# Side-chain swaps in a nanobody designed against NMB1218

The target was the UPF0250 protein NMB1218, and the binder was a 117-residue nanobody, numbered sequentially rather than by an antibody scheme. Every structure and binding outcome described here was computed, not measured.

Target sequence: MTEQKNKTSLIEFPCTFPLKVMGAVHPEFEQAVLDTVRLHAPDTQAHHITTRPSSKGNYTGATVQVKVENQEQLDNIYRALTSHELVKVVL

Starting design: QVQLQESGGGLVQPGGSLRLSCAASGFTLSNYYMRWYRQAPGEEREFVAFISRDGSYINYADSVKGRFTISRDNGKNTLYLQMNSLKPEDTAVYFCVAFNDDFDFSWGQGTQVTVSS

Folding the sequences together gives this model.
Amino acid sequence: MTEQKNKTSLIEFPCTFPLKVMGAVHPEFEQAVLDTVRLHAPDTQAHHITTRPSSKGNYTGATVQVKVENQEQLDNIYRALTSHELVKVVL
Amino acid sequence: QVQLQESGGGLVQPGGSLRLSCAASGFTLSNYYMRWYRQAPGEEREFVAFISRDGSYINYADSVKGRFTISRDNGKNTLYLQMNSLKPEDTAVYFCVAFNDDFDFSWGQGTQVTVSS
């Protein structure tokens, strides 16, 4: 069997990465996302985030345009967001 | 209509391997973010693996990193999870989930994986 490495796809860094975050319908959701992203990307500001309700209204979605320098930073942001109680899914 | 069907589950001994498939119908897979979750009896669903629409970003739960590999074949409308070095704690029903850009999502039906000596 030929071994094909199904690895993490390469992203060309540095880049602006569109993080997609789904979570609770909650007044603090956007701020929670911003604060969490800032743990690893402190130059992220509120104008980098757009939010919308899901089509059925059960969730809030946020898209964050985050500047990332490398894979480790991006992975850390995903991990931090995933750990937040208001966040259900990071895409 | 997005419809997802997992297959490839079964009974395997510790250290063994399984390859799960998630076949998609009624949509073009390349437009969707794909995730695997698992759920053991009495527990909440747990994230396993994620792959972005074009495959440019992939991540794993720490508990499976290095042992599991997610991949997609957009030409076959199929998502895969290769599971190696299986442990009893990997025993669960495994689900695939498809998300679009608007955060709408659909779950698959699940396939049972049992790792037992």

In the starting model, the binder's CDR3 lay across the target's strands, with Phe99 and Phe103 both against target Met22 and Leu91. Binder Tyr33, Arg35 and Phe50 gathered around the target's C-terminal residues, while binder Tyr57 rested on a helix.

## CDR2 and the target helix

The first design changed binder Gly55, which had no steady target contact, to Ser. In its presence, predicted binding appeared essentially unaffected, and the starting design was kept. The serine only grazed target Leu10, probably too lightly to matter.

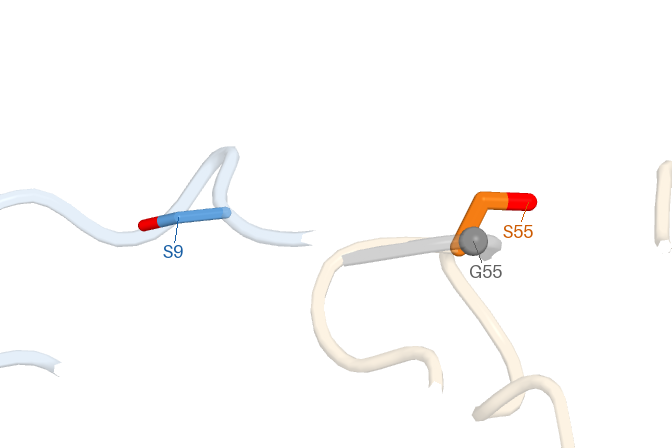
Gly55 to Ser near target Ser9, with the old side chain gray, the new one orange and target residues blue. These views use one predicted model apiece and draw its polar contacts as dashes; the text counts only contacts that most of the models share.

Binder Tyr57 to Trp replaced a ring that lay against target Ile11, Leu74, Asp75 and Tyr78 and hydrogen-bonded to Asp75. The result was predicted to be a far looser binder than the best design so far. No reliable pose emerged, perhaps because the larger indole could not reproduce tyrosine's fit and hydrogen bond.

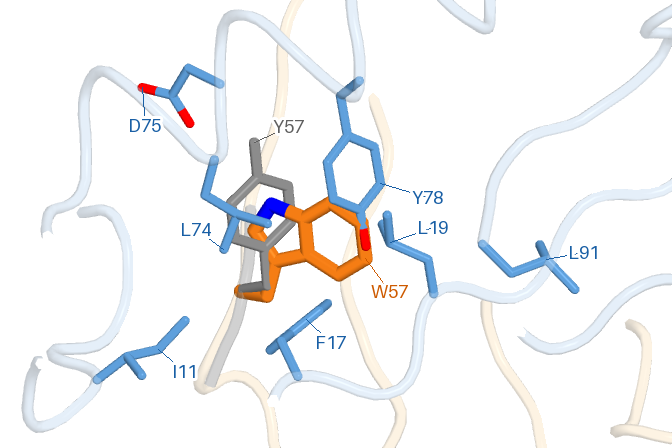
Tyr57 to Trp, overlaid on the earlier pose near target Ile11, Leu74, Asp75 and Tyr78.

Binder Tyr57 to Lys was paired with Phe99 to Leu, which removed a ring from target Met22, Val89 and Leu91. According to the prediction, the pair made the binder much worse at holding the target. It could not be placed confidently; either lost ring might have been responsible.

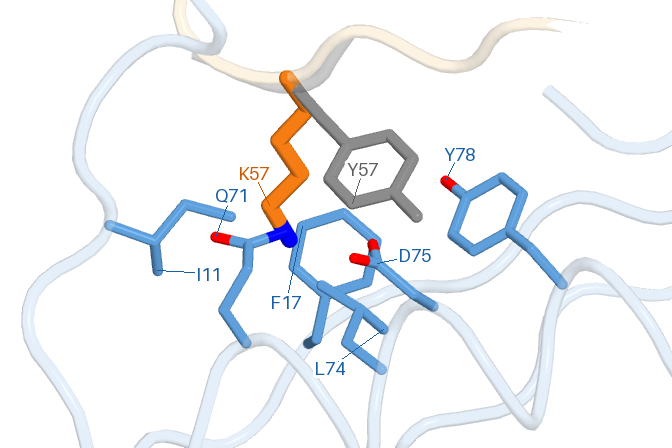
Tyr57 to Lys, overlaid on the earlier pose near target Ile11, Leu74, Asp75 and Tyr78.

## The target's strands and C-terminus

Binder Phe99 to Tyr added a hydroxyl to that same ring beside target Met22, Val89 and Leu91. In this variant, the computed hold was far weaker. The pose was uncertain, suggesting that this nonpolar patch lacked room or a partner for the hydroxyl.

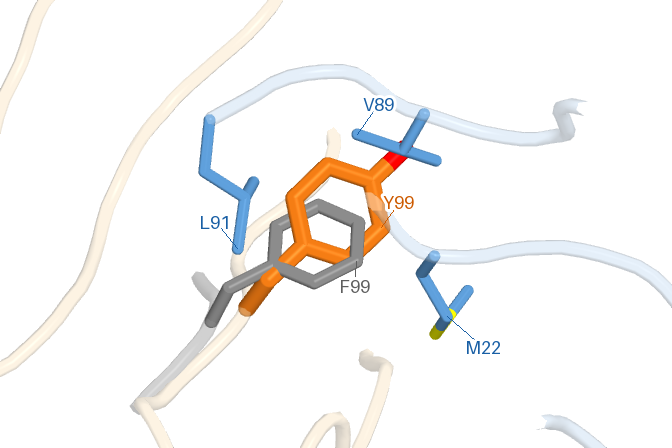
Phe99 to Tyr beside target Met22, Val89 and Leu91.

Binder Phe103, which touched target Lys20, Val21, Met22, Gly61 and Leu91, was changed to Arg. This variant was expected to bind much less tightly than the best design so far. No dependable pose was found, plausibly because a positive charge suited neither the nonpolar surface nor nearby target Lys20.

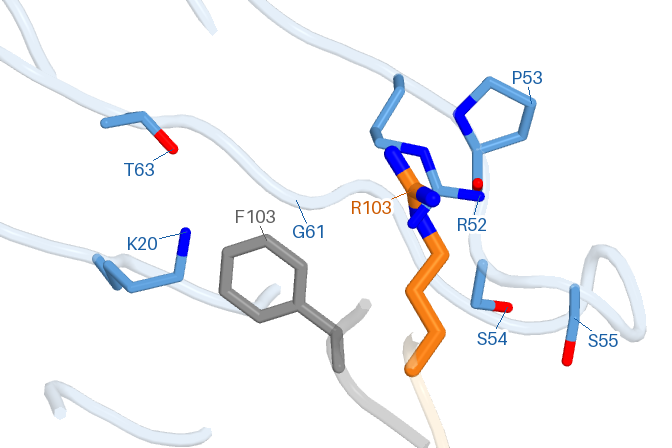
Phe103 to Arg, overlaid on the earlier pose near target Lys20, Arg52 and Gly61.

Binder Tyr33, lying against target Lys20 and Leu91, was changed to Phe, together with Phe99 to Arg in the nonpolar patch. With both swaps present, predicted binding appeared greatly diminished. The complex was poorly defined. A charge at position 99 was the likelier cause, although the swaps were not separated.

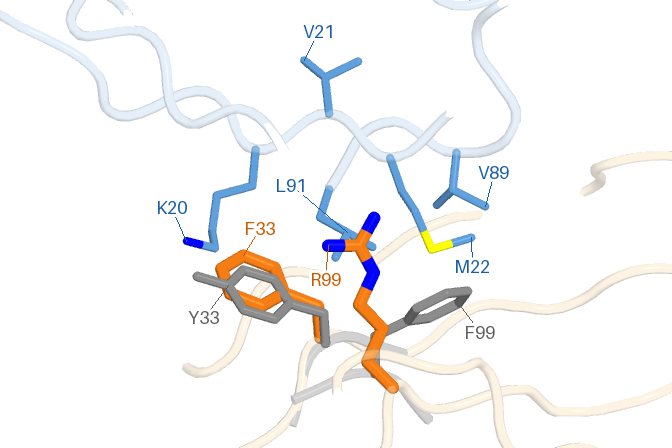
Tyr33 to Phe and Phe99 to Arg, overlaid on the earlier pose near target Lys20, Met22, Val89 and Leu91.

Binder Phe50 to Tyr altered a ring that rested on target Leu91. The result was a tighter predicted binder and became the best design so far. Tyr50 still touched Leu91, while binder Phe103 lost its contact with that residue. These contacts did not explain the gain.

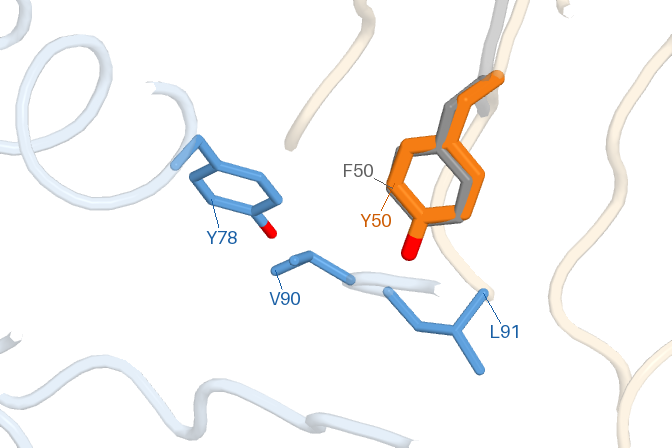
Phe50 to Tyr beside target Tyr78, Val90 and Leu91.

On this Tyr50 background, binder Tyr33 to Glu was combined with Tyr50 back to Phe; both old rings touched target Leu91. According to the prediction, the pair made the binder far worse at holding the target. No reliable pose remained. Since the starting design had docked with Phe50, Glu33 was probably the main cause, offering charge where a ring had lain.

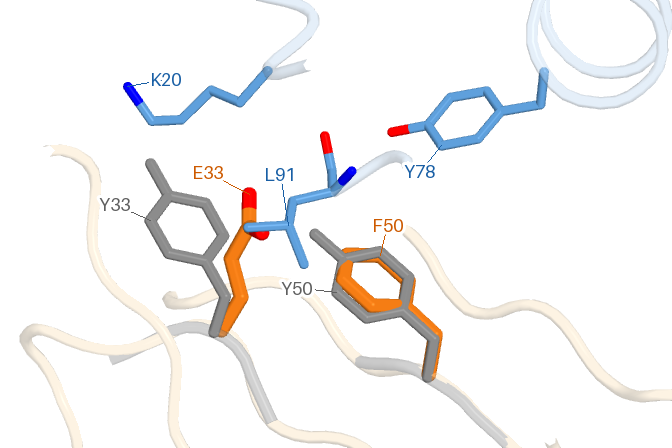
Tyr33 to Glu and Tyr50 to Phe, overlaid on the earlier pose near target Lys20, Tyr78 and Leu91.

Binder Arg35 to Pro removed a side chain that touched target Val89 and hydrogen-bonded to the backbone of Val90. In this variant, the modelled hold was much weaker. Proline touched target Leu91 instead, the pose shifted, and binder Asp101 lost its backbone hydrogen bond to target Lys20. Proline cannot donate a hydrogen bond and may also have distorted the binder's strand.

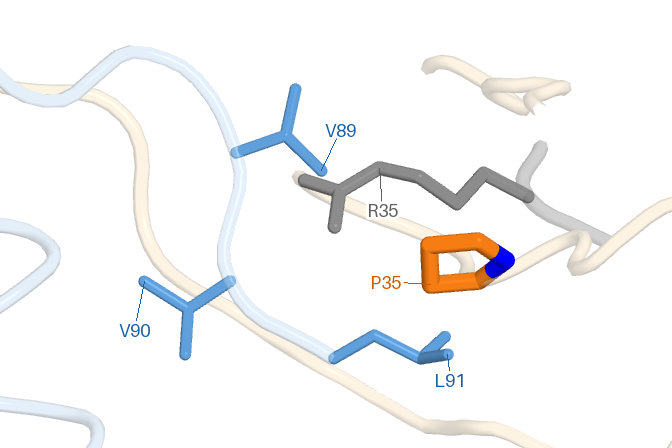
Arg35 to Pro beside target Val89, Val90 and Leu91.

## The rim and its neighbouring aromatic sites

Binder Ile58, which touched target Thr8, was changed to Asp, and binder Asp102, salt-bridged to target Arg52, to Glu. This variant was expected to bind about as well as the best design so far and was not kept. Asp58 made no steady contact, while Glu102 preserved the salt bridge. The Thr8 contact therefore seemed dispensable, and either acid adequate.

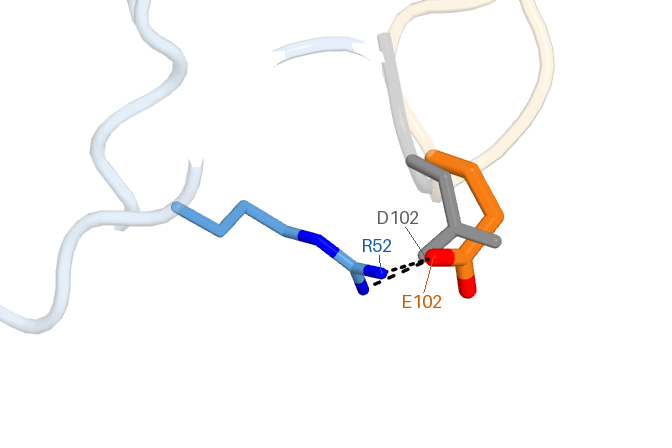
Asp102 to Glu beside target Arg52.

Binder Tyr33 to Asp and Phe99 to Tyr altered two rings flanking target Leu91. In their presence, predicted binding appeared sharply diminished. The pose was unresolved, as with Tyr99 alone, so the effect of Asp33 could not be judged.

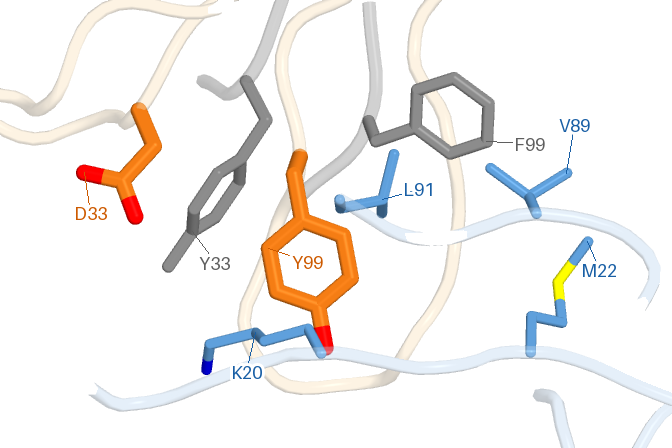
Tyr33 to Asp and Phe99 to Tyr near target Lys20, Met22, Val89 and Leu91.

Binder Tyr50 to Lys, at target Leu91, accompanied Asp102 to Gln, at the salt bridge with target Arg52. The result was a looser predicted binder than the best design so far. Lys50 left Leu91 for target Tyr78 and a hydrogen bond to the Val90 backbone, and binder Phe103 regained Leu91. Gln102 touched Arg52 but formed no salt bridge. That loss, the charge at position 50, or both may have outweighed the new contacts.

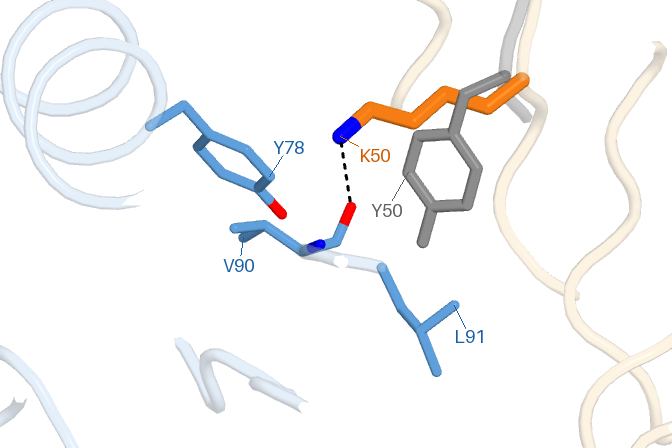
Tyr50 to Lys beside target Tyr78, Val90 and Leu91.

Binder Gly55, still without a steady contact, was changed to Lys. According to the prediction, this made the binder worse at holding the target. The lysine merely brushed target Leu10, so in this pose it apparently gained little to offset the loss of glycine's flexibility.

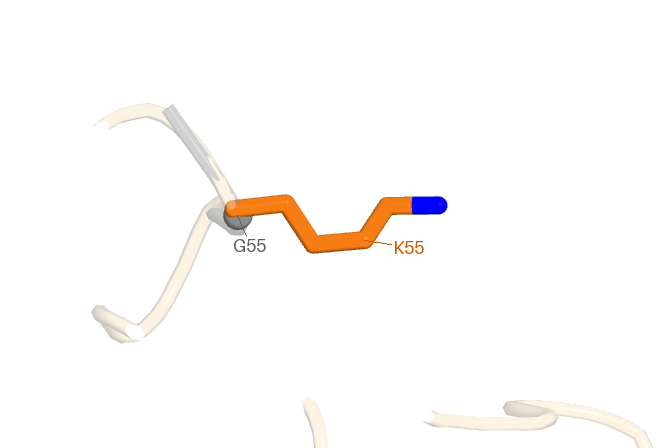
Gly55 to Lys, with no target residue close enough to be drawn.

Binder Tyr33 to Asp, beside target Lys20 and Leu91, was combined with Phe105 to Tyr, whose old ring lay on target Met22 and Tyr59. In this variant, the computed hold was far weaker. No confident placement was found. Earlier results with acids at position 33 cast suspicion on Asp33, without clearing Tyr105.

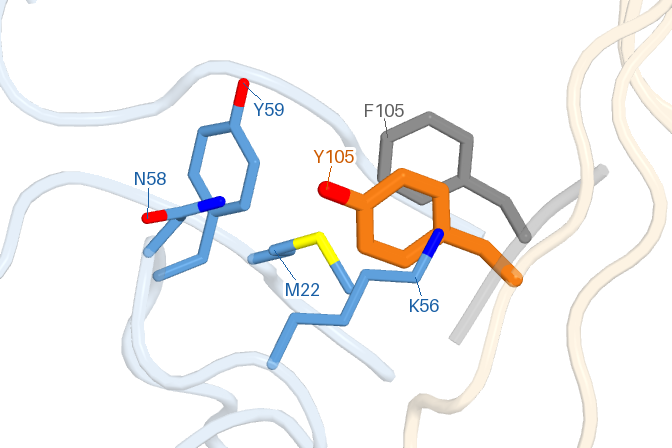
Phe105 to Tyr near target Met22 and Tyr59.

## CDR2 and the target's N-terminal segment

Binder Asp54, which lacked a steady contact, was changed to Glu. This variant was expected to bind about as well as the best design so far, which was retained. Glu54 grazed target Thr8 while binder Ile58 lost contact with it, apparently a minor exchange.

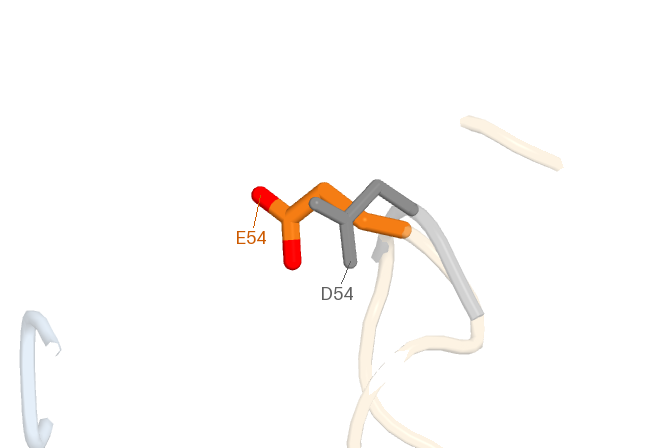
Asp54 to Glu, with no target residue close enough to be drawn.

Binder Tyr50 to Met, at target Leu91, was paired with Gly55 to Lys, at a position with no steady contact. In their presence, predicted binding appeared enhanced, and both swaps were kept. The pose shifted: Met50 touched target Tyr78 and Leu91, and Lys55 lay against target Ile11, Cys15 and Phe17. Binder Ser52 gained a hydrogen bond to the target's Leu91 backbone, binder Asp54 reached target Pro18, and binder Phe103 regained Leu91. Binder Ile58 and Phe105 lost contact with target Thr8 and Met22, respectively. Because Lys55 alone had been unfavorable, flexible Met50 may have let CDR2 settle where the lysine's hydrocarbon stem could pack, although Met50 was never tested alone.

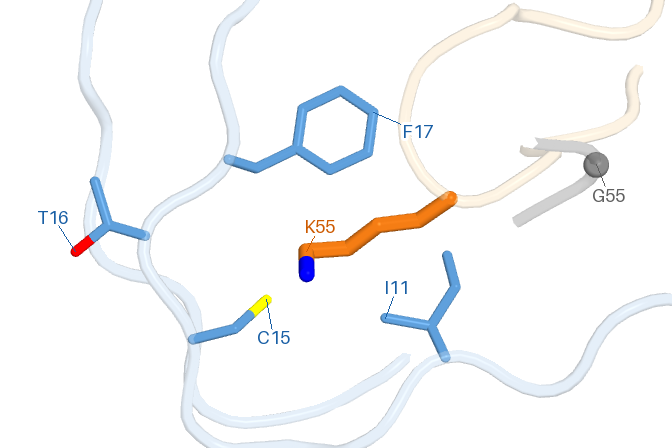
Gly55 to Lys beside target Ile11, Cys15, Thr16 and Phe17, with the old binder overlaid on the new pose.

## The complex and what the target favors

The Met50 and Lys55 design was the best overall, with a confidently modelled interface and far better predicted binding than the start.

Final design: QVQLQESGGGLVQPGGSLRLSCAASGFTLSNYYMRWYRQAPGEEREFVAMISRDKSYINYADSVKGRFTISRDNGKNTLYLQMNSLKPEDTAVYFCVAFNDDFDFSWGQGTQVTVSS

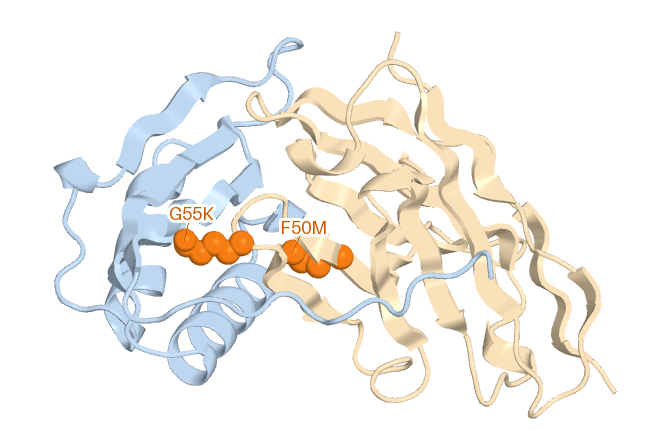
The whole final complex, with the target pale blue, the binder pale orange and side chains that differ from the start as orange spheres.

The predictions favored a binder that surrounded target Leu91 and covered the neighbouring strands with Tyr33, Phe99 and Phe103. They also favored binder Tyr57 against the helix at target Asp75, and binder Arg35 bonded to the target's Val90 backbone. Less firmly, they supported an acid at binder position 102 facing target Arg52. Position 50 did best with an uncharged side chain, Tyr or Met, and Lys55 was favored only alongside Met50. Binder positions 54 and 58 seemed tolerant.

The predictions argued against Trp57, Pro35, even an added hydroxyl on Phe99, and charged replacements for the central aromatic residues, though much of the evidence on charge came from paired swaps.